Antibody variants against EspC

The target is the excreted virulence factor EspC from Actinomycetes, possibly a single domain of it: MDPALDALRDRLAEIVASPPDNTDELVDTLSGLAKLSNQWSEAIQALRAPTRRLVGPAAAASVSVAARRAEESFIELEITLGDALAAQPRAIRQS

The starting antibody Fv, numbered sequentially along each chain, is: VH: QVQLVQSGAEVKKPGASVKVSCKASGYIPLTASINWVRQAPRQGLEWMGMITIYLEVTRYAQKFKDRVTMTRDTSTSTVYMELSSLRSEDTAVYYCARGNFSYDSLGKVDYWGQGTLVTVSS VL: DIVMTQTPLSLSVTPGQPASISCRSSESLVDDAGNTLLYWYLHKPGQPPQLLIYLASKRFSGVPDRFSGSGSGTDFTLKISRVEAEDVGVYYCMQNLSFVWTFGGGTKVEIK

A model of the two together, with the target as the first chain:
């Protein structure tokens, strides 16, 4: 179908198949997912007006809820990323 | 104490661009965000957008989305806001402000820059 | 989009007397975790805005206890129990539940 969407799905499948094993890999994965979640929220938000116009206000309200949930996912991933950054072994062998 | 220090006042002509800097003079957590808020003469506060420091994720208000770009330079602890295609109604004081991601302070903006006056006149 | 409506537009208050500012949102500001994402700022000309109240009712560090925030859902109030000369400025409520942060229109507080 859309090659860009197929590539995204393949990358998400890679995470499921081989989850991060250490804090550095976890930080990288969380960073990517946080950026994706923000973009996902923006894409859903862009659907509000066309959904209201083409389908109706009840459907647009569902789009608004979906956009809010995606925004909340981005926030949670940012919070988790902050915790993961703090957990990276940095100075343990130097202390 | 964290201080956010902004670049100095600017005078611009319509159609030009302005780039305002916001430099932290203390520790800013990697997961902090910098928000930009402006106030035009005799008007209220208006949020323009934000940038996250570590990921450089940006979120722009719809009104400014086609004209604003926010960037950061972590090596100098500086964030930039660039507004293009300036009009007279863009005359305002522009503020940067630090926010944090946590449930106890979600969306709280707790440190502000001193403000930068941008004047757009022919 | 969430609309934030402040009343009154201005207040003229005798020093030492109370002041009350209302803010109404077009939809509930309570998130799924039960947080009320409503904030109060004081803005004085020539200074950056100052945070007074966060999460509807919590006083920010260093804010005098004569300031209090209350309300839930869509109706919010900032109270100043005894207005002092240093309290002069424009007060704003703000929400951040939506993707766009929204400030209220402001309430100017003056000493008469």

All structures and changes in binding described here are computed predictions, and none has been checked by experiment.

Mutant 1. Heavy-chain L55I+Y103V is combined with light-chain D32A. In the starting design, Leu55 lies against target Ser31, Lys35 and Leu81, while Tyr103 hydrogen-bonds to target Glu76 and touches Ile79. Asp32 forms a salt bridge with target Arg69 but sits near the like-charged Glu72. The mutant is disfavored by the calculation, so the start remains the parent sequence. No reliable binding geometry emerges, and contacts cannot explain the loss.

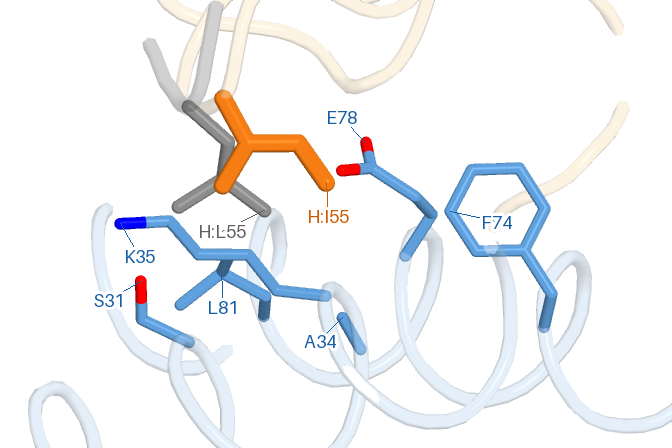
Heavy-chain L55I is shown near target Ser31, Lys35 and Leu81, with the old side chain gray, the new one orange and target residues blue. Dashes in these pictures mark polar contacts in a single prediction; the text goes by what most predictions agree on, which may be fewer bonds.

Mutant 2. The replacements are heavy-chain T52Y+V57N+F101K. Thr52 grazes target Phe74 and Glu78, Val57 rests on target Asn38 and Phe74, and Phe101 covers target Phe74, Ile75 and Glu78. The calculation strongly disfavors this set, which is dropped. The complex cannot be modelled with confidence, though losing nonpolar cover around Phe74 is a plausible cost.

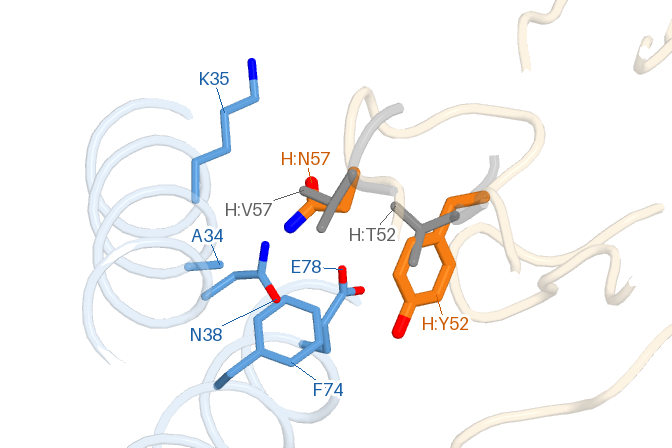
Heavy-chain T52Y+V57N is overlaid on the parent pose beside target Asn38, Phe74 and Glu78.

Mutant 3. Heavy-chain L30R+S102R accompanies light-chain F99K. Leu30 contacts target Leu85, whereas Ser102 and Phe99 only brush target Ile79 and Glu71, respectively. This mutant is also strongly disfavored and set aside. Its placement on the target is uncertain, and none of the new positive charges can be blamed individually.

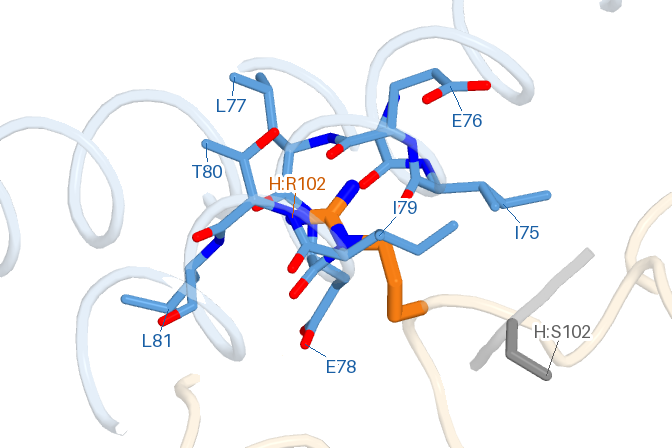
Heavy-chain S102R is overlaid on the parent pose near target Glu76, Glu78 and Ile79.

Mutant 4. Heavy-chain L55T joins light-chain D32S+F99R. Leu55 meets target Ser31, Lys35 and Leu81, Asp32 lies by target Arg69 and Glu72, and Phe99 just reaches target Glu71. The combination is strongly favored by the calculation and becomes the parent sequence. Thr55 still touches Ser31 and Lys35 and adds a hydrogen bond to target Glu78. Ser32 gives up the salt bridge but hydrogen-bonds to Glu72, removing a likely repulsion. Arg99 pairs with Glu71, hydrogen-bonds to target Asn38 and leans on Phe74. Each replacement gives a target glutamate a suitable partner, which probably explains the gain, although their shares cannot be separated.

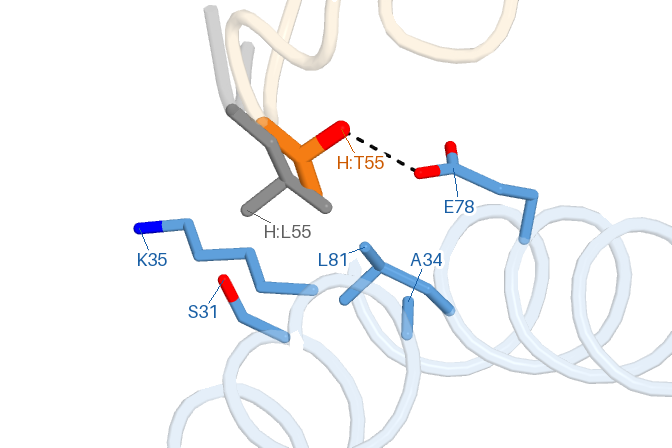
Heavy-chain L55T appears among target Ser31, Lys35, Glu78 and Leu81.

Mutant 5. Light-chain L97Y alters a CDR-L3 leucine that scarcely reaches target Arg68. The calculation favors it, and it is carried forward. Tyr97 lies against Arg68 and makes a backbone hydrogen bond with it, suggesting that a broad aromatic ring supports the long arginine better than leucine does. Elsewhere, heavy-chain Arg59 trades its salt bridge with target Glu42 for contact with Phe74, and light-chain Asp31 comes near the like-charged target Glu72.

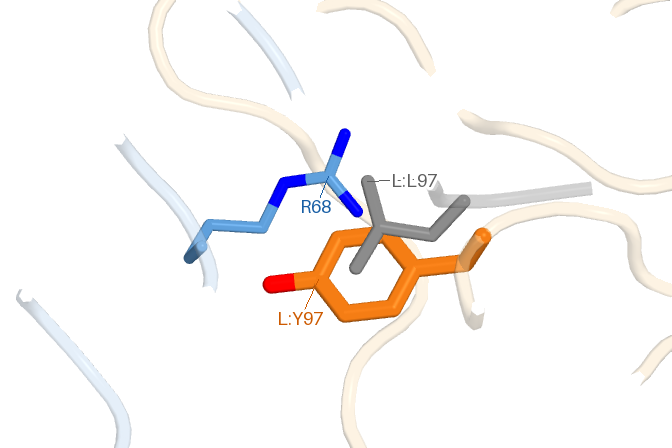
Light-chain L97Y is drawn with target Arg68.

Mutant 6. Heavy-chain L106F enlarges a CDR-H3 residue in light contact with target Ile75 and Ile79. The calculation is indifferent, and Leu106 stays. Phenylalanine does settle against Ile75, so a closer contact need not improve predicted binding.

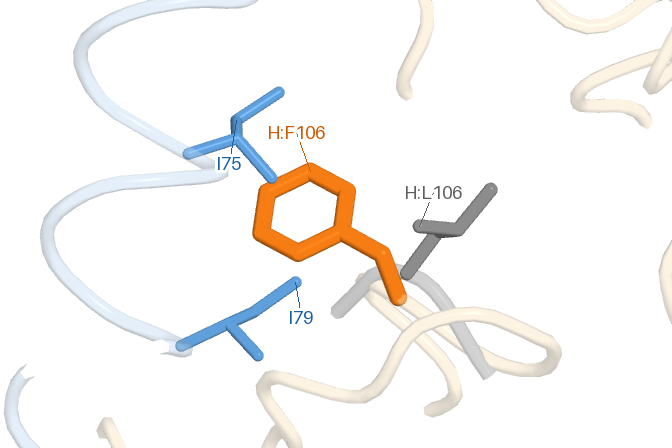
Heavy-chain L106F is shown beside target Ile75 and Ile79.

Mutant 7. In heavy-chain T31V+V57W, the original threonine touches target Gly82, and the original valine sits among target Lys35, Asn38 and Phe74. Strongly disfavored by the calculation, the pair is discarded. Val31 has no lasting contact, Trp57 loses Lys35, and heavy-chain Arg59 leaves Phe74. Tryptophan may be too bulky for this site, but T31V could also contribute.

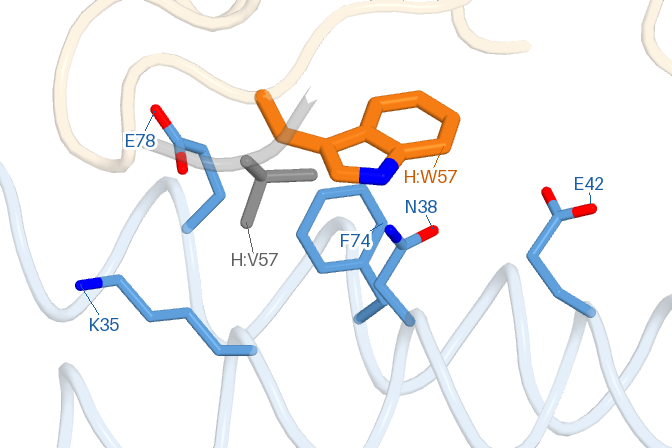
Heavy-chain V57W appears with target Lys35, Asn38 and Phe74.

Mutant 8. Heavy-chain T58I changes a CDR-H2 residue that skims target Asn38. The result is essentially neutral, and the parent sequence is kept. Ile58 makes no persistent target contact, as might be expected of a peripheral position.

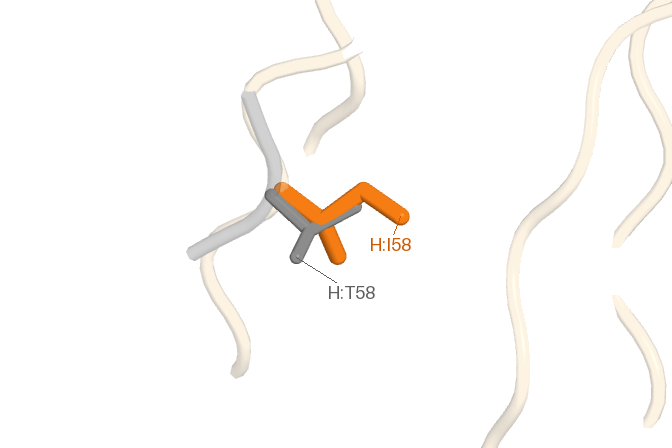
Heavy-chain T58I is shown with no target residue close enough to draw.

Mutant 9. Heavy-chain T52S+N100D replaces a threonine at the edge of target Phe74 and Glu78, and an asparagine without a stable target contact. The calculation disfavors the pair, and neither is retained. Ser52 only grazes Glu78, and Asp100 finds no target partner. Heavy-chain Thr55 and Phe101 lose their packing against target Ser31 and Ile75, respectively, so the cost may arise indirectly through neighboring side chains.

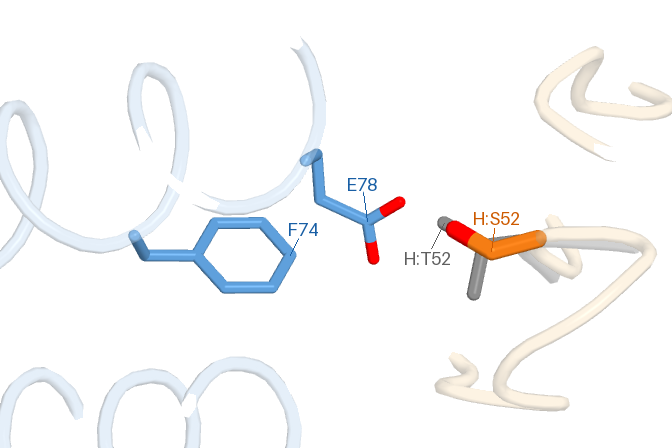
Heavy-chain T52S is drawn near target Phe74 and Glu78.

Mutant 10. Heavy-chain Y54E+S102K comes with light-chain Y97I. Tyr54 spans target Val27, Ser31, Leu81 and Leu85, Ser102 brushes target Ile79, and Tyr97 engages target Arg68. The set is strongly disfavored, leaving the parent sequence in place. Glu54 retains only the leucines, Lys102 hardly reaches target Glu76, and Ile97 touches Arg68 without the backbone hydrogen bond. Light-chain Arg99 also loses hydrogen bonds to target Ser41 and the Asn38 backbone. Placing a charge on a largely nonpolar patch probably compounds these losses.

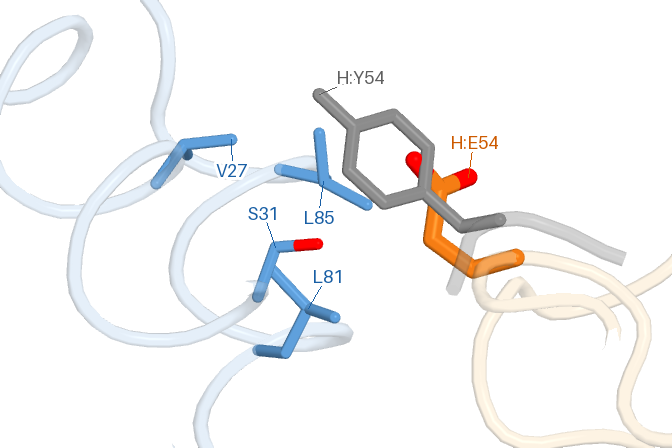
Heavy-chain Y54E faces target Val27, Ser31, Leu81 and Leu85.

Mutant 11. Heavy-chain V57H changes only the valine that contacts target Lys35, Asn38 and Phe74. The calculation strongly disfavors it, so valine remains. His57 keeps Asn38 and Phe74 but loses Lys35, and heavy-chain Thr55 slips off target Ser31. Taken with the mutants containing Asn57 and Trp57, this suggests that the site needs a side chain both compact and nonpolar.

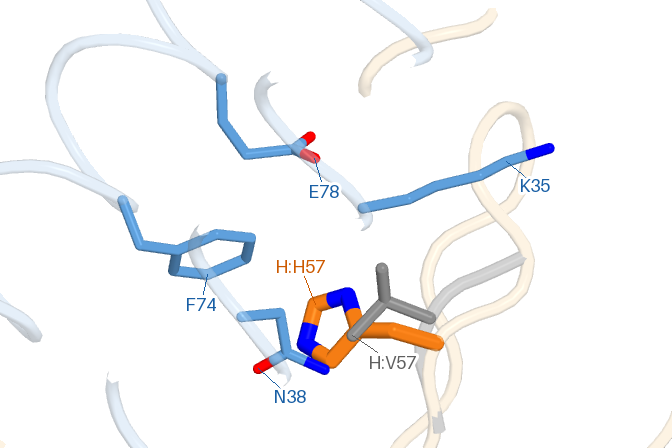
Heavy-chain V57H is shown among target Lys35, Asn38, Phe74 and Glu78.

Mutant 12. Heavy-chain Y54K replaces the ring lying across target Val27, Ser31, Leu81 and Leu85. It is disfavored by the calculation and is not kept. Lys54 holds on to Leu81 alone. Like glutamate, a flexible charged side chain seems unable to cover this patch as tyrosine does.

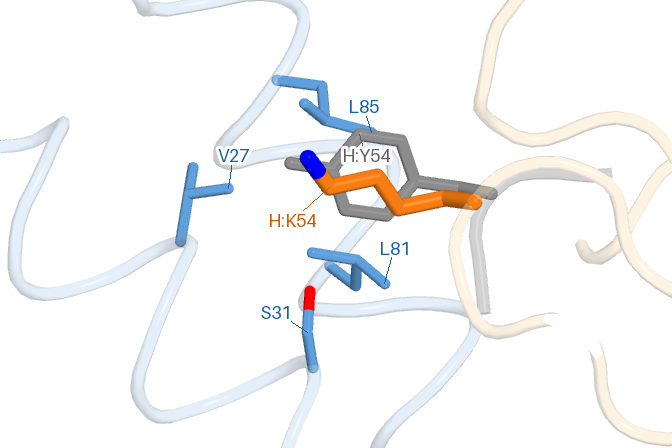
Heavy-chain Y54K appears with target Val27, Ser31, Leu81 and Leu85.

Mutant 13. Heavy-chain Y27E puts an acid at a CDR-H1 position with no consistent target contact. The calculation neither favors nor disfavors it, and tyrosine stays. The glutamate also remains unengaged, which probably explains the tolerance.

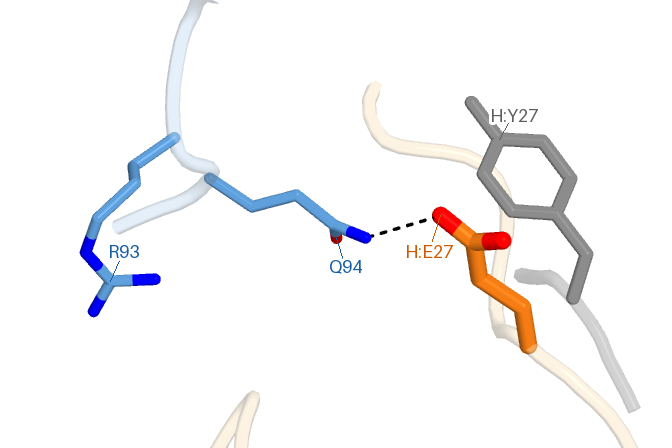
Heavy-chain Y27E is drawn with target Arg93 and Gln94.

Mutant 14. Heavy-chain T55S removes a methyl group from the threonine that touches target Ser31 and Lys35 and hydrogen-bonds to Glu78. Predicted binding is about the same, and Thr55 is retained. Serine loses the packing but preserves the hydrogen bond, suggesting that the hydroxyl matters more than the methyl.

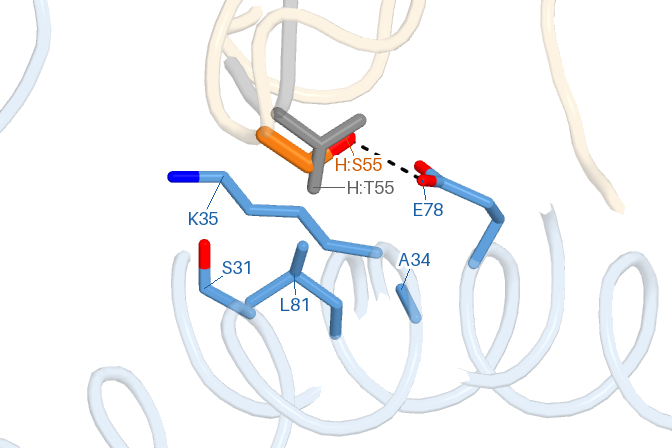
Heavy-chain T55S is shown near target Ser31, Lys35 and Glu78.

Mutant 15. Heavy-chain P29F+G107N changes residues in CDR-H1 and CDR-H3, neither of which regularly touches the target. The calculation favors the pair, and both enter the parent sequence. Phe29 has no lasting target contact, and Asn107 only brushes target Ile75. Heavy-chain Thr31, Thr52 and Phe101 gain packing with target Leu85, Glu78 and Ile79, respectively, while heavy-chain Leu30 leaves Leu85 and Phe101 leaves Ile75. Replacing proline and glycine may reshape the loops, but direct contacts do not explain the gain.

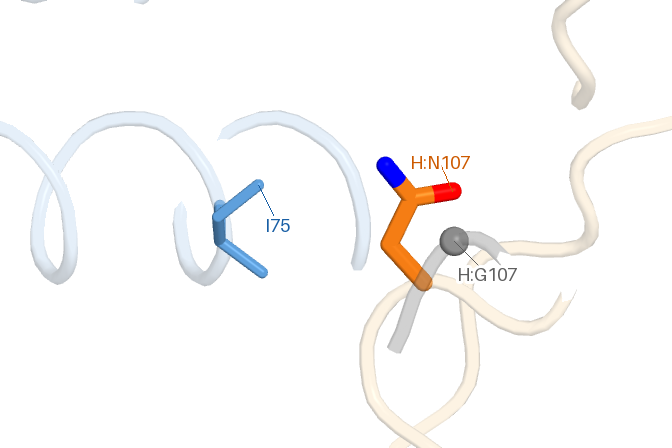
Heavy-chain G107N appears beside target Ile75.

The best design of the series carries heavy-chain P29F+L55T+G107N and light-chain D32S+L97Y+F99R. The calculation strongly favors it over the start and models its interface with confidence. Its sequence is: VH: QVQLVQSGAEVKKPGASVKVSCKASGYIFLTASINWVRQAPRQGLEWMGMITIYTEVTRYAQKFKDRVTMTRDTSTSTVYMELSSLRSEDTAVYYCARGNFSYDSLNKVDYWGQGTLVTVSS VL: DIVMTQTPLSLSVTPGQPASISCRSSESLVDSAGNTLLYWYLHKPGQPPQLLIYLASKRFSGVPDRFSGSGSGTDFTLKISRVEAEDVGVYYCMQNYSRVWTFGGGTKVEIK

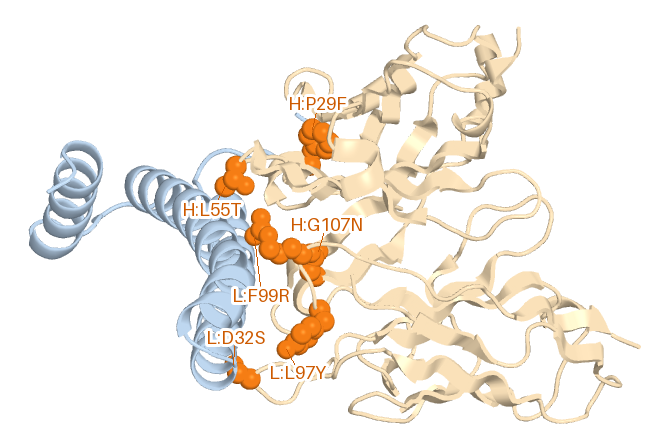
The whole final complex shows the target in pale blue, the antibody in pale orange and the side chains that differ from the start as orange spheres.

Against this mostly helical site, the predictions favor nonpolar cover for hydrophobic patches and polar partners for the target's glutamates. On the heavy chain, they prefer an aromatic Tyr54 over target Val27, Leu81 and Leu85, a compact Val57 against target Asn38 and Phe74, and a small hydroxyl residue at 55 for target Glu78. Heavy-chain Arg59, Phe101 and Tyr103 also carry the modelled interface, the last two around target Ile79, but none is tested alone.

On the light chain, the predictions favor Tyr97 against target Arg68. They also favor a neutral hydrogen-bonding residue at 32 for target Glu72 and Arg99 for target Glu71 and Asn38, though this evidence comes from a combination with heavy-chain L55T. They argue against a charge at heavy-chain 54 and against bulk or polarity at heavy-chain 57, while the replacements tried at heavy-chain 27, 58 and 106 make little predicted difference.